# Design review: a minibinder against bacterial ferrous iron transport protein A

Target, ferrous iron transport protein A: MTLSMLPLGTHARVTHIEGGHGIQRNLNQLGIHVGDVVSLARRGAFRGPFLILAHGMQVALGRGIAAHMEVEPLQEHVNEGDLHD

Starting binder: DNALPIGAHVTPDEKYLYILWQDGKRRTIRRYPLKRDPKTGFLSFILPRATPEQINRAAKVIHRLGFLAIRIERIDDKGNHRVTLARFALDRQ

All structures and binding outcomes here are computed predictions, untested by experiment.

## The binder's first helix

The first design changed binder Pro52 to Gln, at a helix position with no stable target contact. The result was a large predicted gain in binding, and the design became the parent, the base for further changes. Gln52 hydrogen-bonded to target Gln58. That bond probably helped, as may the removal of a proline from the helix.

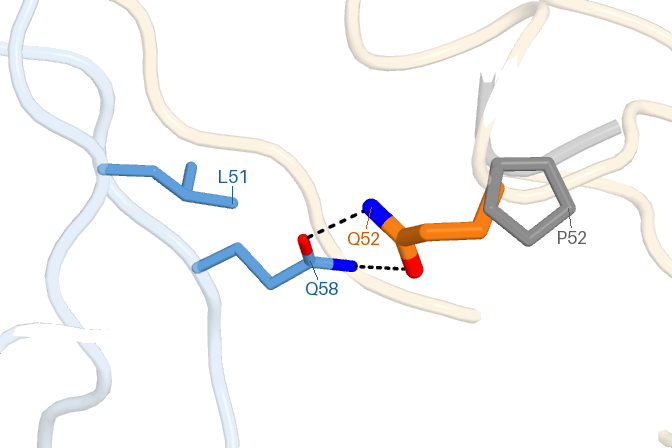
Pro52 to Gln with target Leu51 and Gln58; in close-ups the old side chain is gray, the new one orange and target residues blue. Only one of the repeated predictions is pictured each time, with dashes for its possible hydrogen bonds; the discussion ignores those that don't recur across predictions.

Binder Arg57, also without a lasting target contact, was changed to Gly. This was predicted to weaken binding greatly. Gly57 did not engage the target either, so contacts do not explain the loss; flexible glycine may have destabilized the helix.

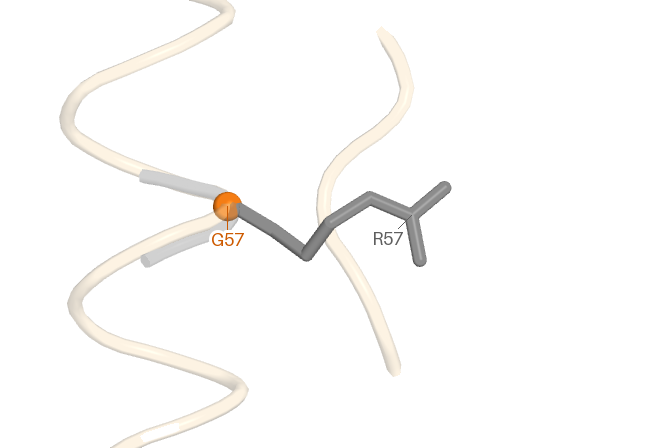
Arg57 to Gly, with the old binder laid onto the new pose and no target residue near enough to draw.

Binder Ala59 to Val enlarged a side chain that only grazed target Pro49 and Ala60. It was predicted to strengthen binding and was carried forward. Val59 rested against target Ala60, its extra methyl groups probably filling space that alanine had left open.

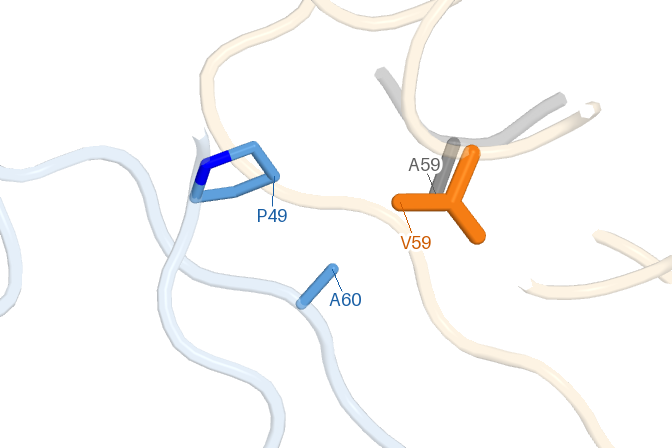
Ala59 to Val with target Pro49 and Ala60.

Binder Ile55 to Tyr enlarged a side chain that brushed target Gln58. A large predicted loss followed. Tyr55 found no stable contact, and binder Ile72 stopped packing against Gln58, suggesting that the ring disturbed the local fit.

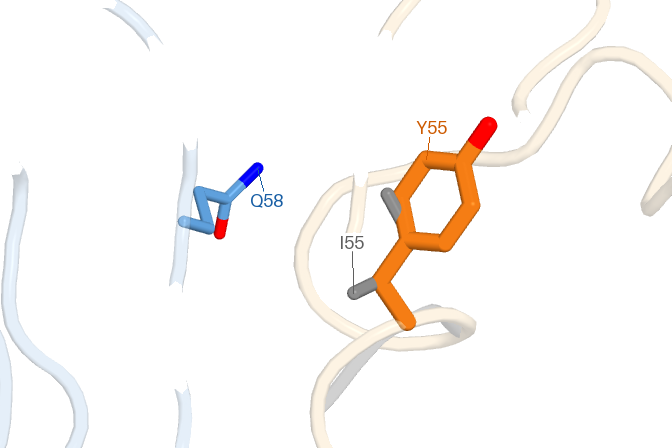
Ile55 to Tyr with target Gln58.

## The pairing strand and the patch around target Leu30

The next design combined Ala69 to Val with Arg71 to Glu, in the binder strand that paired with the target's backbone. Ala69 had lightly touched target Leu30, Ala60, Leu61 and Ile65. Arg71 had hydrogen-bonded to the backbone of target Leu30 and lain against Leu30, Met57 and Val59. The pair was predicted to diminish binding sharply. The complex could not be modelled reliably, leaving the new contacts unknown. Valine may have crowded the strand, or glutamate may have failed to replace arginine as a hydrogen-bond donor.

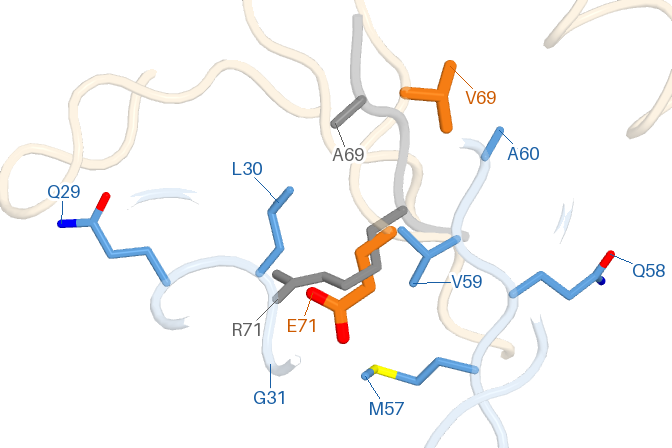
Ala69 to Val and Arg71 to Glu, laid onto the parent's pose, with target Gln29, Leu30, Gly31, Met57, Gln58, Val59 and Ala60.

Binder Arg71 to Leu was then paired with Phe88 to Val, replacing a loop ring that touched target Asn26, Leu27, Leu30 and Ile65. Binding was predicted to weaken. Leu71 still met target Leu30 and Met57 but lost Val59 and the hydrogen bond. Val88 reached target Ile23, Asn26 and Ile65 but neither leucine, and binder Ala86 lost its contact with Leu30. Poorer cover of this hydrophobic patch was a likely cause, though neither change was isolated.

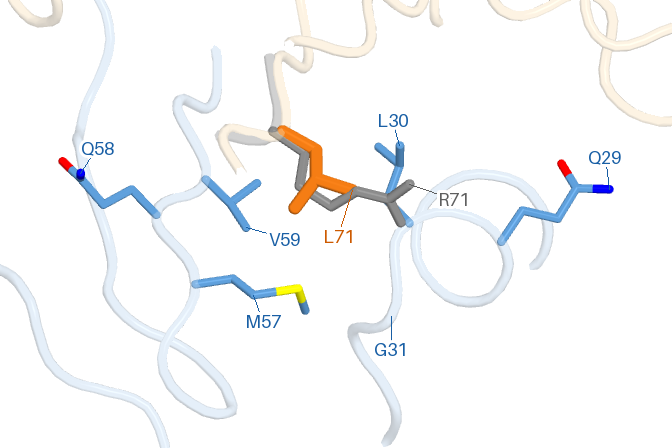
Arg71 to Leu with target Gln29, Leu30, Gly31, Met57, Gln58 and Val59.

## The binder's C-terminal loop

Binder Arg92, which had no regular partner on the target, was changed to Asp. Predicted binding stayed about level, and the parent was kept. Asp92 hydrogen-bonded to the backbone of target Gly22, but such a bond near a chain end may barely repay the cost of displacing water.

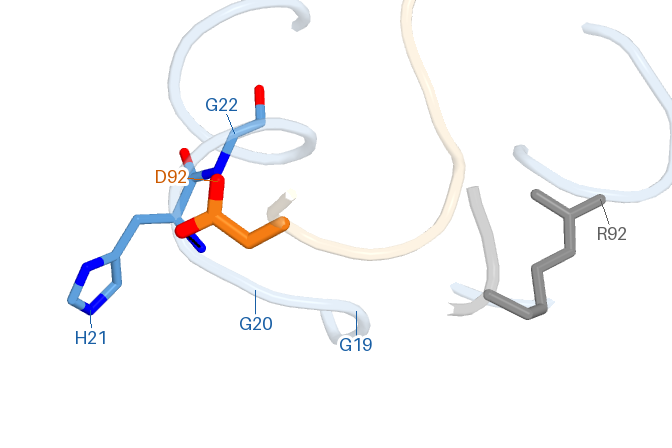
Arg92 to Asp, with the old binder laid onto the new pose, beside target Gly19, Gly20, His21 and Gly22.

Binder Ala89 to Pro replaced a residue that skimmed target Asn26. It made little difference to predicted binding and was not retained. Pro89 had no persistent contact, so the original touch probably mattered little.

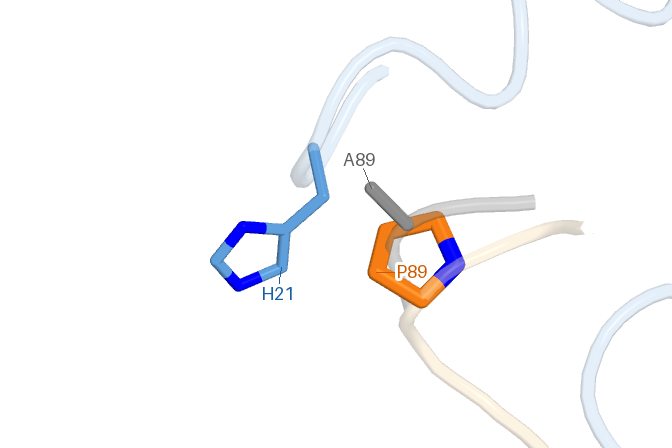
Ala89 to Pro with target His21.

Binder Leu90, lying against target Ile23 and Ile65, was changed to Tyr. The prediction was essentially unchanged, and the parent stood. Tyr90 held neither contact, suggesting that this part of the loop contributed little.

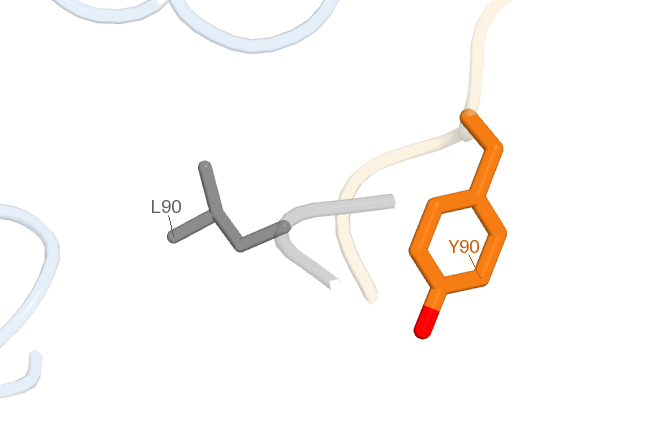
Leu90 to Tyr, with the old binder laid onto the new pose and no target residue near enough to draw.

## Around target Gln58 and Arg42

Binder Ile72 to Tyr altered a strand residue that both leaned on target Gln58 and shared a backbone hydrogen bond with it. The predicted loss was large. Tyr72 kept the bond but lost the packing, so the ring probably fitted less well than compact, branched isoleucine.

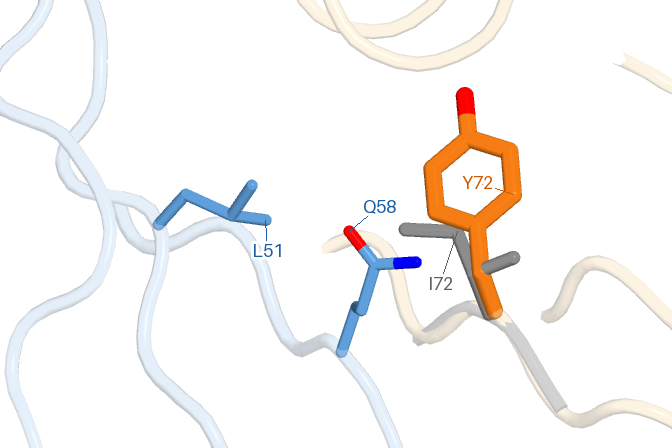
Ile72 to Tyr with target Leu51 and Gln58.

Binder Gln52 to Asn came with Ala86 to Ile. Gln52 had hydrogen-bonded to target Gln58, and Ala86, on a strand, had touched target Leu30. Together the changes were predicted to weaken binding greatly. Asn52 made no stable contact, Ile86 still met Leu30, and binder Asn56 lost touch with target Arg42. Asparagine was plausibly too short to reach Gln58, although the bulk of Ile86 could also have contributed.

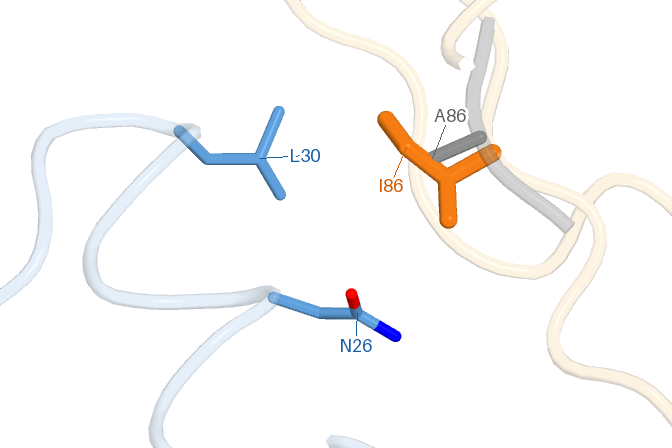
Ala86 to Ile with target Asn26 and Leu30.

Another design joined binder Lys60 to Asp with Leu68 to Asn. In the parent, helix residue Lys60 had no lasting contact, while strand residue Leu68 touched target Ile65 and made a backbone hydrogen bond with target Gly62. The pair was predicted to boost binding, and both changes entered the parent. Asp60 formed a salt bridge with target Arg42 and Asn68 preserved leucine's contacts, though binder Ala86 lost its contact with target Leu30. Replacing a positive charge near Arg42 may have helped, but neither change was tested alone.

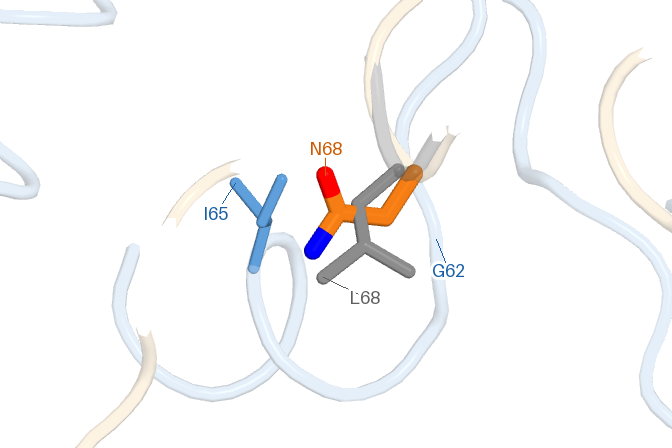
Leu68 to Asn with target Gly62 and Ile65.

Binder Asp60, now partnered with target Arg42, was changed to Pro. Predicted binding held roughly steady, and Asp60 stayed. Pro60 made no consistent contact, so the salt bridge appeared dispensable. The preceding gain may instead have come from removing lysine or introducing Asn68.

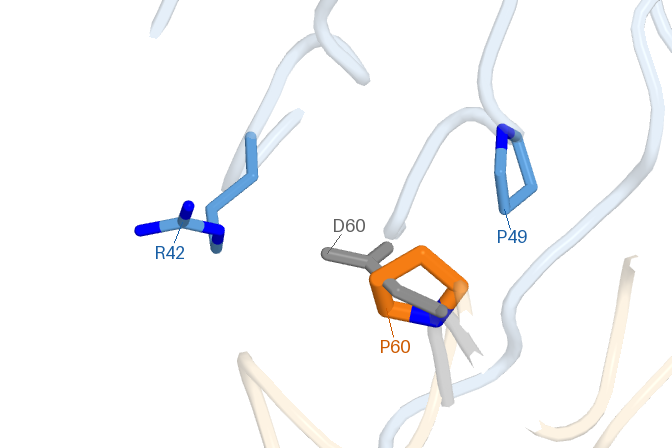
Asp60 to Pro with target Arg42 and Pro49.

## Along the strand and its flanks

Binder His63 to Phe was combined with Arg71 to Val. His63, on the helix, had rested against target Gly48 and Pro49, while Arg71 still bonded to the target Leu30 backbone and touched Leu30, Met57 and Val59. The outcome was a predicted loss. Phe63 met target Pro49, Leu61 and Gly62, and Val71 retained the packing without the hydrogen bond. Binder Ala86 and Phe88 picked up target Leu30 and Ile23, respectively. The added contacts may not have made up for the missing bond, though Phe63 could also have been responsible.

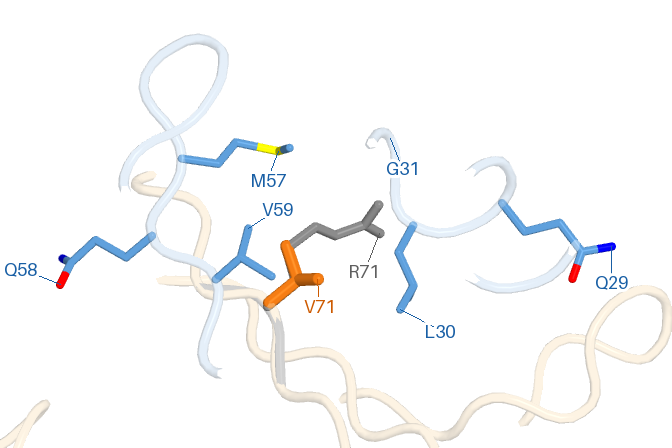
Arg71 to Val with target Gln29, Leu30, Gly31, Met57, Gln58 and Val59.

Binder Phe88 to Met replaced the ring covering target Asn26, Leu27, Leu30 and Ile65. The change was predicted to be about neutral and was not adopted. Met88 reached the same residues, suggesting that hydrophobic reach mattered more than aromaticity.

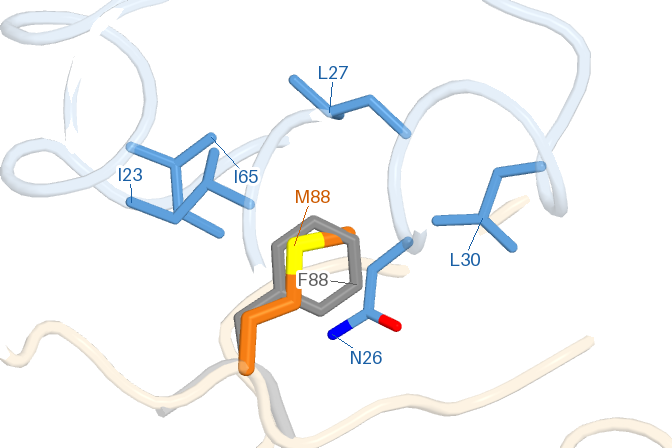
Phe88 to Met with target Ile23, Asn26, Leu27, Leu30 and Ile65.

Binder Asn68 to Tyr was tried alongside Ile72 to Tyr. The old residues had made backbone bonds to target Gly62 and Gln58 and touched Ile65 and Gln58, respectively. The design was predicted to diminish binding substantially. Both bonds survived but both packing contacts vanished, while binder Val59 gained target Pro49 and binder Phe88 gained target Ile23. Tyr72 had already caused a large predicted loss alone, so the effect of Tyr68 remained unclear.

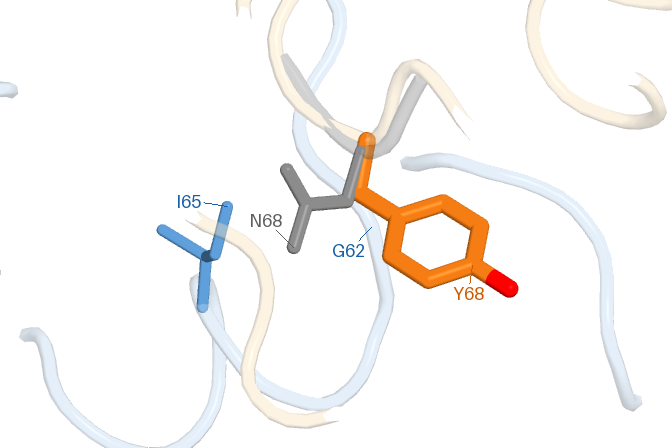
Asn68 to Tyr with target Gly62 and Ile65.

Binder Glu73 to Gln and Thr84 to Ile altered strand residues that respectively touched target Met57 and grazed target Leu30. Predicted binding scarcely moved, and the parent remained. Gln73 lost the Met57 contact and Ile84 still only brushed Leu30, suggesting that both positions were peripheral.

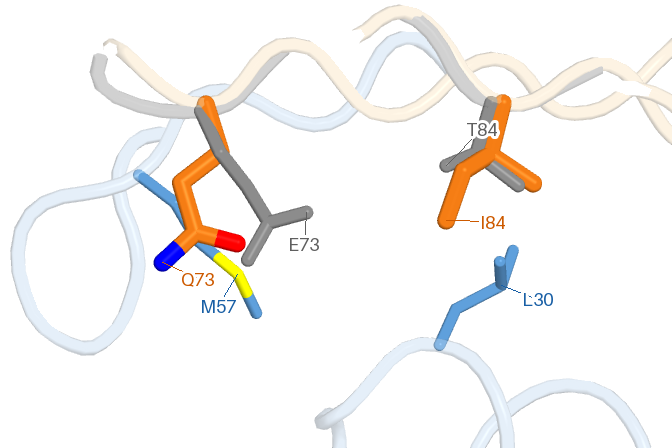
Glu73 to Gln and Thr84 to Ile with target Leu30 and Met57.

## The interface as a whole

The best design of the series carried Pro52 to Gln, Ala59 to Val, Lys60 to Asp and Leu68 to Asn. Its interface was modelled with confidence and showed a large predicted gain over the start.

Final binder: DNALPIGAHVTPDEKYLYILWQDGKRRTIRRYPLKRDPKTGFLSFILPRATQEQINRAVDVIHRLGFNAIRIERIDDKGNHRVTLARFALDRQ

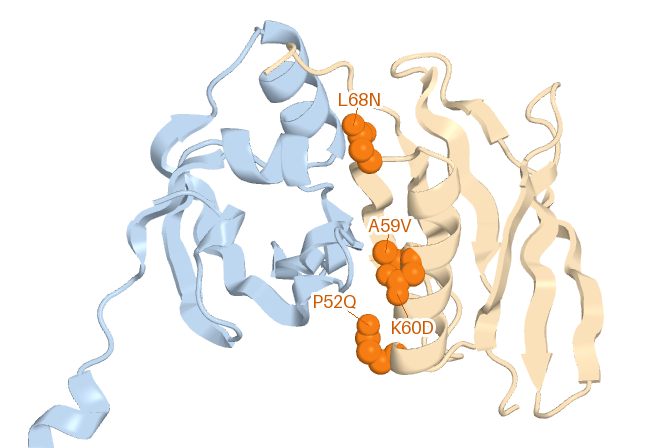
The final complex, with the target pale blue, the binder pale orange and side chains that differ from the start as orange spheres.

The predictions favored a binder strand whose residues 68, 70 and 72 made backbone bonds with target Gly62, Ala60 and Gln58. Around target Gln58, they preferred a long polar side chain at binder position 52 and isoleucine at 55 and 72. Target Ala60 was suited by the small branched Val59. The patch around target Leu30 was best served by Arg71, which offered both packing and a hydrogen bond, and by a sizeable hydrophobic residue at 88, either Phe or Met. Binder Thr40 and Phe42 also touched this region but were never varied. Near target Arg42, Asp or Pro at binder position 60 served about equally in designs carrying Asn68.

The predictions tolerated the changes tried at binder positions 73, 84, 89, 90 and 92. They argued against glycine at helix position 57, tyrosine at 55 or 72 and, on the evidence of paired changes only, shortening Gln52 or replacing Arg71.